The binder covers a largely helical surface of AlpA, a phage transcriptional regulator from Pseudomonadota. Two helical stretches and their neighboring loops present a hydrophobic patch with charged residues around its rim.

Target sequence: MHVVHSARPVVPRDRLLRLSDVEAATGCKKSTIYKLMKEGKFPACVRITSRMVAWPETAVLTWVQARIQGQQVA

Starting nanobody: EVQLVESGGGLVQPGGSLRLSCAASGYTLDDYAVGWYRQAPGKGREFVAAINYKGSTLYADSVKGRFTISRDNSKNTVYLQMNSLRAEDTAVYYCAAYNFDYGGETYWGQGTQVTVSS

Structure prediction before any mutation:
Amino acid sequence: MHVVHSARPVVPRDRLLRLSDVEAATGCKKSTIYKLMKEGKFPACVRITSRMVAWPETAVLTWVQARIQGQQVA
Amino acid sequence: EVQLVESGGGLVQPGGSLRLSCAASGYTLDDYAVGWYRQAPGKGREFVAAINYKGSTLYADSVKGRFTISRDNSKNTVYLQMNSLRAEDTAVYYCAAYNFDYGGETYWGQGTQVTVSS
Repeated sequence: MHVVHSARPVVPRDRLLRLSDVEAATGCKKSTIYKLMKEGKFPACVRITSRMVAWPETAVLTWVQARIQGQQVA
Repeated sequence: EVQLVESGGGLVQPGGSLRLSCAASGYTLDDYAVGWYRQAPGKGREFVAAINYKGSTLYADSVKGRFTISRDNSKNTVYLQMNSLRAEDTAVYYCAAYNFDYGGETYWGQGTQVTVSS
């Protein structure tokens, strides 16, 4: 068995979420999302075009689930 | 007292439909996102769908086109319409309500069982 490309960067198959999708998943307002990014407390976006950014879905959902689990139900 | 309660689960045949409800009491969902998660026996909790305060939605790829999440703020309730159900959809379904803008509390329901079997 050969793995001919094991050293190459893995291209994510993750769906890219637009801001409205991130707002849907997190419940955060736009201003809160960008504030958390500035503070290093939210996944970084990637630029799709000169005027559009997106977030990897797995990163956003992982962030949400970590916050939900961290607020224990009594 | 603040509560979040799921309902609408049950036993259904493959190809059938169910509508789950996630109703809040003691607070309003107006500023909350609601997410549905499911857990099959022996597996971790899996994201299903979410809807935010403005009605924007996100679906897991495995349910897209079959499930629809919606909210009715006049009834303080979020719904998950599940169509074309398959055996692999069998799980306990949980809703969670959260608002991270104001450091708000996260609330979980106790879960409702969905079983898809012939």

Numbering runs sequentially along each chain, without an antibody scheme. Every structure and binding effect here is computed, and none is measured. Each mutant is made from, and compared with, the reference: the best design up to that point.

## Mutant 1: L58A

L58, in the binder's CDR2, rests against target L17 and A25. For binding, L58A is predicted to be very harmful. The mutant has no reliable docked position, probably because alanine cannot fill the space leucine occupies against this hydrophobic surface.

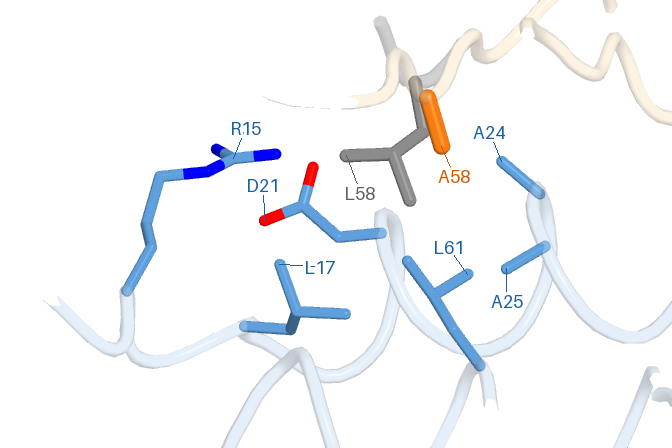
L58A near target L17, D21 and A25, with the old side chain gray, the new one orange and target residues blue. The close-ups each come from a single predicted structure, whose polar contacts are dashed; the text goes by what most predictions agree on, which may be fewer bonds.

## Mutant 2: G103D

G103, in CDR3, makes no lasting contact with the target. Placed in the reference, G103D leaves predicted binding about where it was and is not kept. The aspartate finds no partner either, although binder F100 shifts from target C28 to T26.

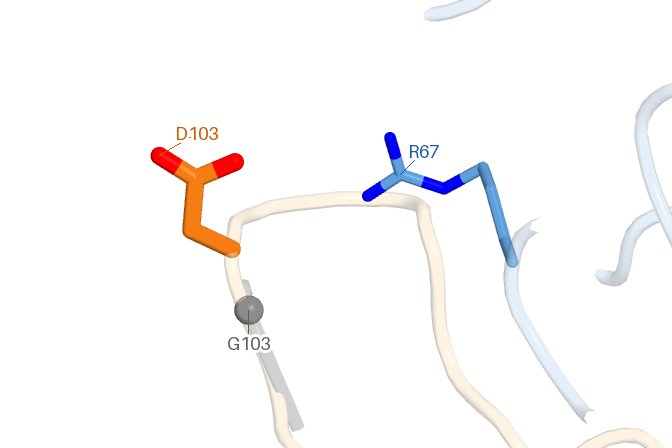
G103D with target R67.

## Mutant 3: K54S

K54, in CDR2, only grazes target E23. In this binder, K54S reduces predicted binding. Serine makes no stable contact, and binder S56 leaves target A24. The lysine may offer a loose electrostatic attraction to the glutamate.

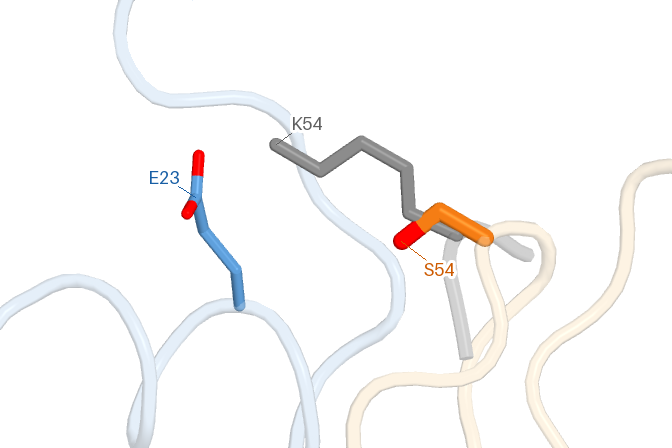
K54S beside target E23.

## Mutant 4: Y53F+Y98R

Y53, in CDR2, brushes target G27 and K29. Y98, in CDR3, hydrogen-bonds to the backbone of target A25 and lies against T26, V64 and I68. Predicted engagement by the Y53F+Y98R mutant wanes.

F53 settles against target E23 and K29, and binder D31 gains a salt bridge to K29. However, R98 only skims the tyrosine's site, and binder N52 and D101 lose their bonds to the backbone of target E23 and K29. Putting a charge on the hydrophobic patch is a plausible cause, but neither edit is tested alone.

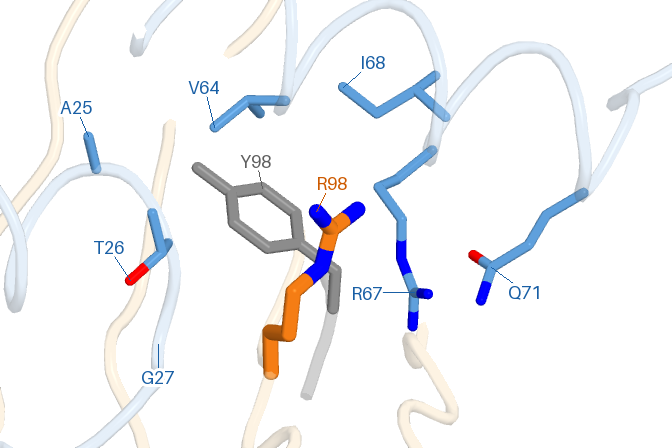
Y98R among target A25, T26, V64 and I68.

## Mutant 5: N52Q

N52, in CDR2, hydrogen-bonds to the backbone of target E23 and nestles against E23 and A24. Taken on its own, N52Q appears to strongly disfavor predicted binding. No convincing complex emerges. The amide is conserved, so the extra methylene probably spoils a close fit.

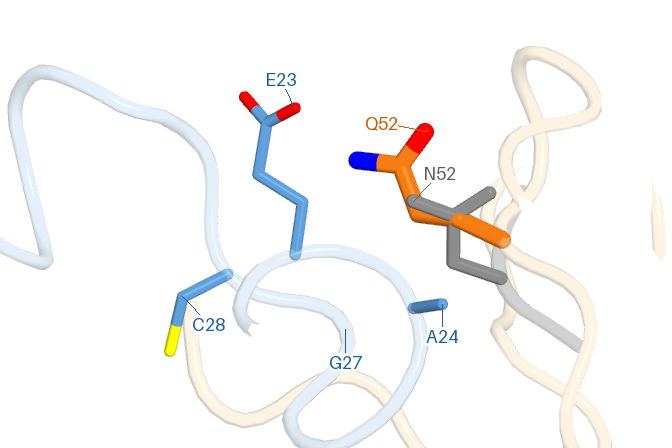
N52Q near target E23 and A24.

## Mutant 6: N52G

N52G removes the same side chain that bonds to target E23. According to the structural model, it decreases binding, though less than N52Q does. Glycine hardly reaches target E23 and A24, and binder S56 slides from A24 to S20. The site seems to tolerate a gap better than extra length, while still favoring the asparagine's hydrogen bond.

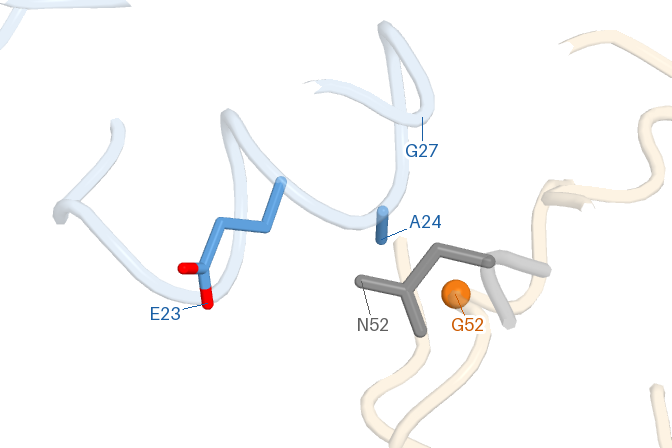
N52G near target E23 and A24.

## Mutant 7: F100P

F100, in CDR3, sits against target C28, W63 and R67. For binding, F100P is predicted to be harmful. Proline touches target G27 and C28 but reaches neither W63 nor R67, suggesting that a large aromatic ring is needed to span this site.

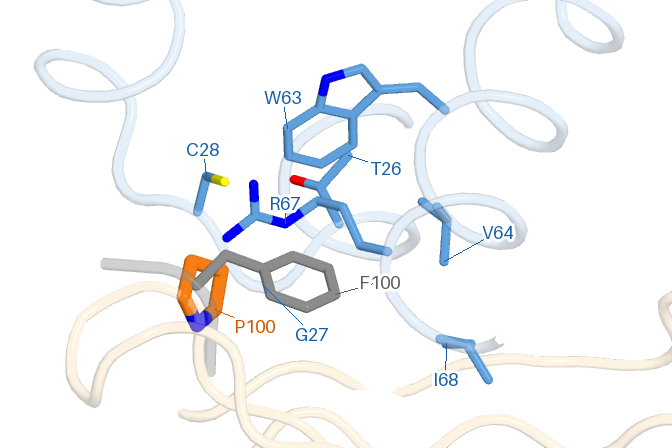
F100P among target G27, C28, W63 and R67.

## Mutant 8: D101S

D101, in CDR3, contacts target C28, forms a salt bridge with K29, and hydrogen-bonds to T32 and the K29 backbone. In the reference, D101S shifts predicted binding unfavorably. Serine keeps both hydrogen bonds but loses the salt bridge and the packing against C28 and K29, so the carboxylate's charge and reach likely matter.

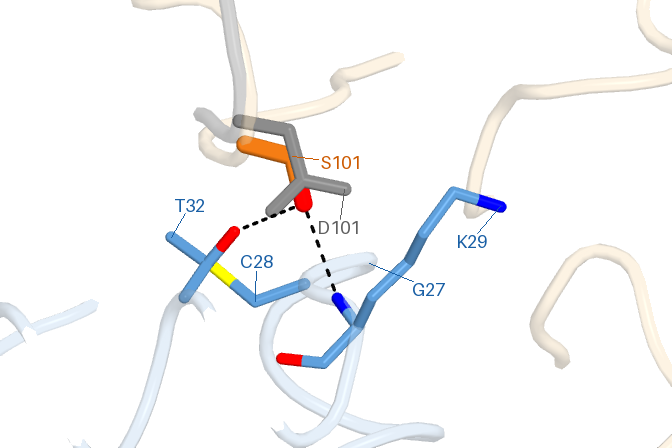
D101S beside target C28, K29 and T32.

## Mutant 9: I51V

I51, in CDR2, has only a glancing contact with target A24. In this binder, I51V does not appreciably alter predicted binding and is not kept. Valine touches A24 just as lightly and, being similarly branched, probably supports the loop in the same way.

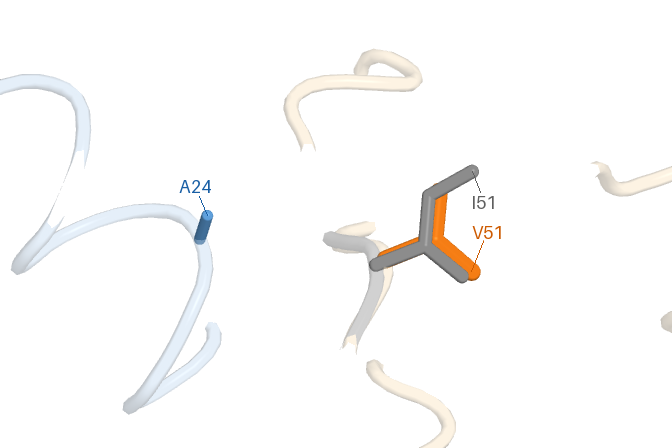
I51V near target A24.

## Mutant 10: T106S

T106, in CDR3, leans on target I68 and Q71, hydrogen-bonding to Q71 through both backbone and side chain. Predicted engagement by the T106S mutant intensifies, and it becomes the reference. Serine merely brushes I68 in this model, so the contacts do not explain the gain.

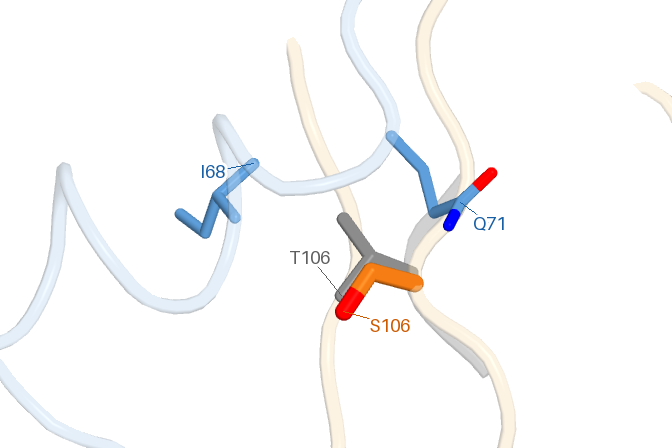
T106S beside target I68 and Q71.

## Mutant 11: G103D

G103D returns, now alongside S106, with the glycine still making no lasting target contact. Added to this background, it appears to favor predicted binding and is carried forward. The aspartate again has no consistent partner, leaving the gain unexplained. Its earlier neutral result suggests that the effect depends on the rest of the loop.

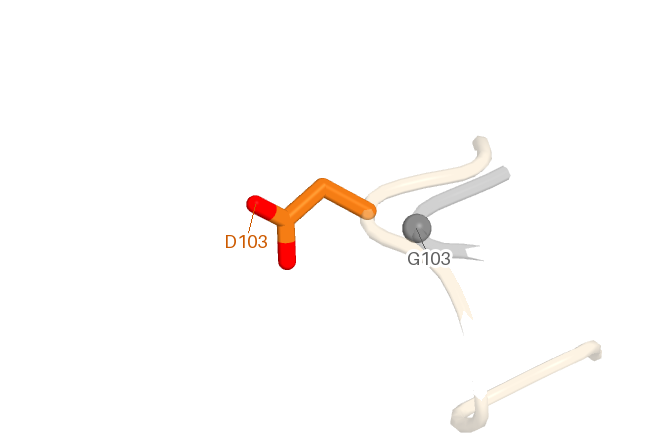
G103D, with no target residue close enough to draw.

## Mutant 12: F100R

In the current reference, F100 contacts target C28, W63, V64 and R67. According to the structural model, F100R greatly decreases binding. Arginine gives up that packing and ends up near target K29, while binder N52 and D101 lose their hydrogen bonds to the target backbone. Charge repulsion probably compounds the loss of the ring, which would explain why arginine fares worse than proline.

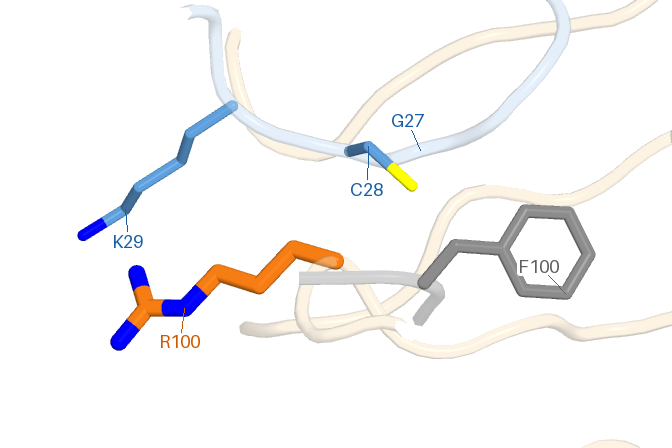
F100R near target G27, C28 and K29, with the old binder laid onto the new pose.

## Mutant 13: S106N

As now modelled, S106 lies against target I68 and Q71 and shares a backbone-to-backbone hydrogen bond with Q71. For binding, S106N is predicted to be harmful. Asparagine touches both residues and hydrogen-bonds to Q71, but the main-chain pairing disappears. With serine ahead of both threonine and asparagine, small size may be what counts.

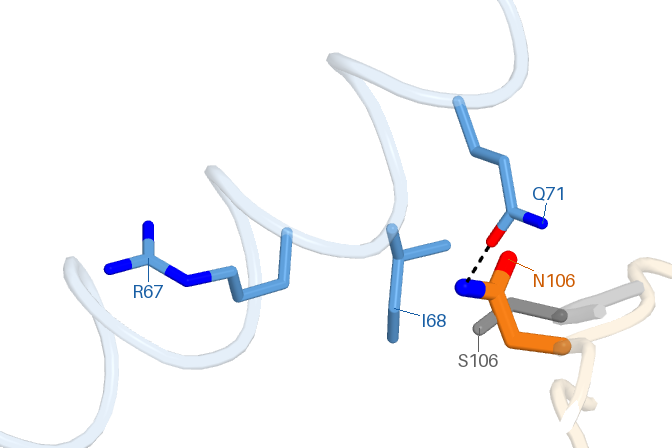
S106N near target R67, I68 and Q71.

## Mutant 14: A50Q

A50, at the start of CDR2, lightly touches target A24 and A25. Placed in the reference, A50Q shifts predicted binding very unfavorably. The binder no longer docks with any certainty, presumably because a long polar side chain has no room against those two alanines.

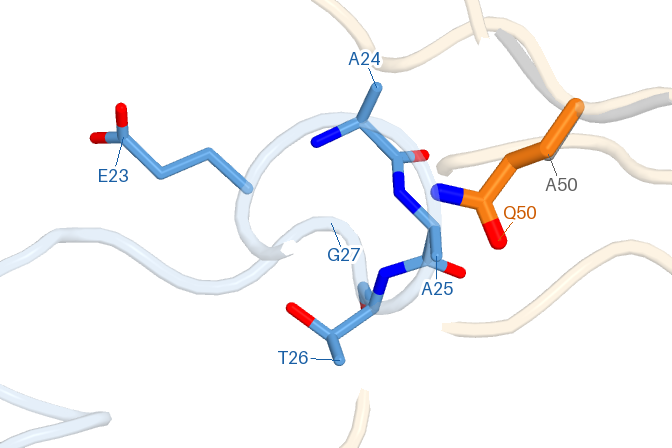
A50Q laid onto the earlier design's pose, near target A24 and A25.

## Mutant 15: I51P

I51 still only grazes target A24. In this binder, I51P sharply reduces predicted binding, leaving no dependable pose. Since valine is tolerated, the likely trouble is the backbone: proline lacks an amide hydrogen and could distort the strand carrying binder N52.

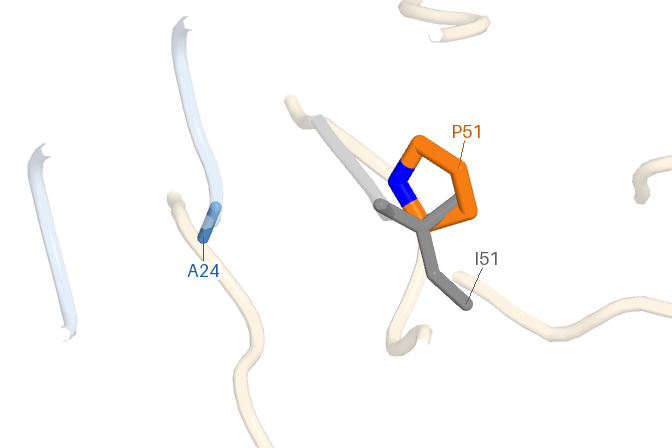
I51P laid onto the earlier design's pose, near target A24.

## Mutant 16: A33Y

A33, in CDR1, just reaches target T26 and G27. Predicted engagement by the A33Y mutant wanes steeply. The model cannot place it with confidence, and a tyrosine ring is probably too bulky this close to the target's backbone.

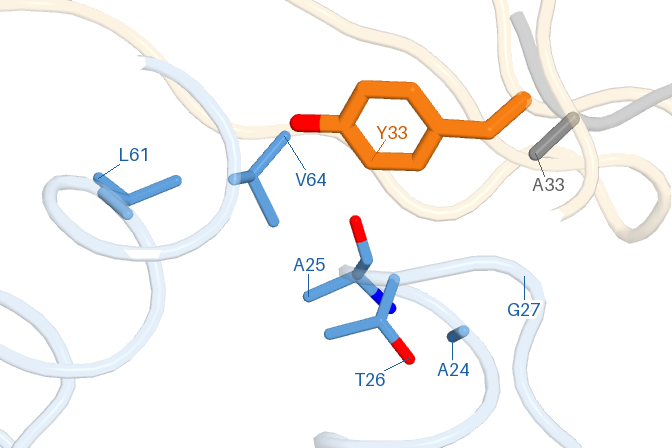
A33Y near target A25, T26 and G27.

## Mutant 17: N52L+G104S

N52 holds its hydrogen bond to the target E23 backbone, while G104, in CDR3, skims target Q71. Taken together, N52L+G104S appears to strongly disfavor predicted binding, and no settled complex results. Leucine cannot make the asparagine's bond, which fits the other losses at position 52, but a contribution from G104S cannot be excluded.

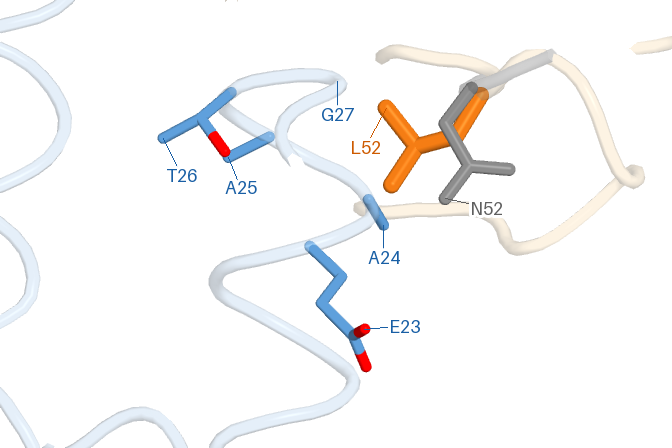
N52L laid onto the earlier design's pose, near target E23 and A24.

## Mutant 18: Y59A+G104M

Y59, in CDR2, has no persistent target contact in this reference, and G104 skims target Q71. According to the structural model, Y59A+G104M increases binding, and both edits are kept. The A59 backbone hydrogen-bonds to target R15, as Y59's did in the starting design, while M104 finds no regular partner. Restoring that bond may help, but the credit cannot be divided between the edits.

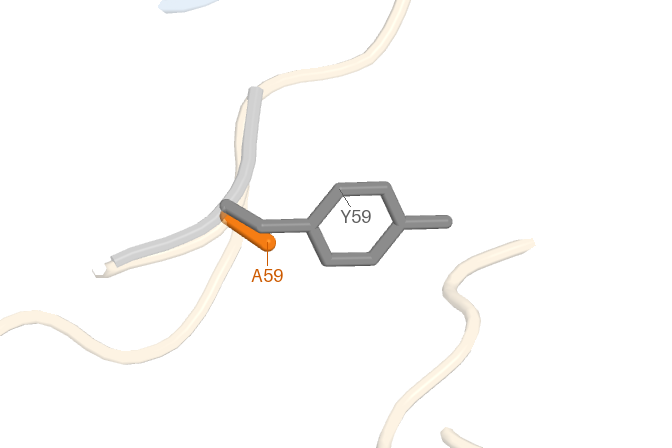
Y59A, with no target residue close enough to draw.

## What AlpA wants from a binder

The best design carries Y59A+G103D+G104M+T106S and is predicted to bind far better than the start, with a confidently modelled interface. In this complex, binder D103 forms a salt bridge with target R67, and binder Y102 hydrogen-bonds to target K29.

Final nanobody: EVQLVESGGGLVQPGGSLRLSCAASGYTLDDYAVGWYRQAPGKGREFVAAINYKGSTLAADSVKGRFTISRDNSKNTVYLQMNSLRAEDTAVYYCAAYNFDYDMESYWGQGTQVTVSS

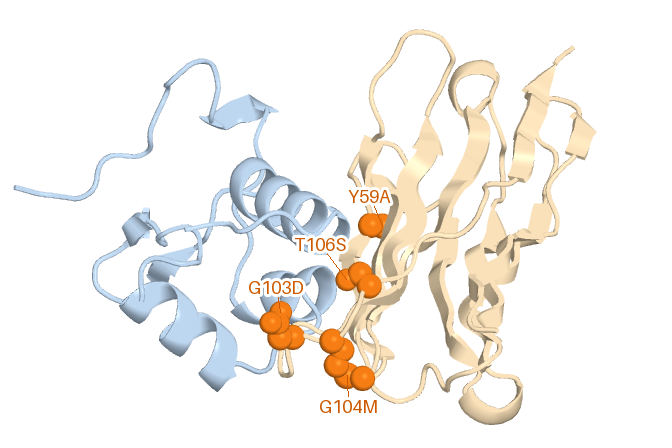
The final complex, with the target pale blue, the binder pale orange and side chains that differ from the start as orange spheres.

The predictions favor hydrophobic coverage of the target's central patch: binder L58 against L17, an aromatic F100 across C28, W63, V64 and R67, and probably Y98 over T26, V64 and I68. Binder Y37, F47 and W108 extend that coverage to target L61 and I68, though none is tested by an edit.

At the rim, they favor precisely placed polar groups, with binder N52 bonding to the target E23 backbone and D101 meeting target K29 and T32. Binder K54 is better kept near target E23, and the acidic binder residues D61 and D103 pair with target R15 and R67.

Small side chains are favored at binder positions 33, 50 and 106. The changes to avoid are bulk at 33 or 50, a longer or absent side chain at 52, alanine at 58, proline at 51 or 100, and positive charge at 100. The predicted gains all come from the periphery, with the core residues left intact.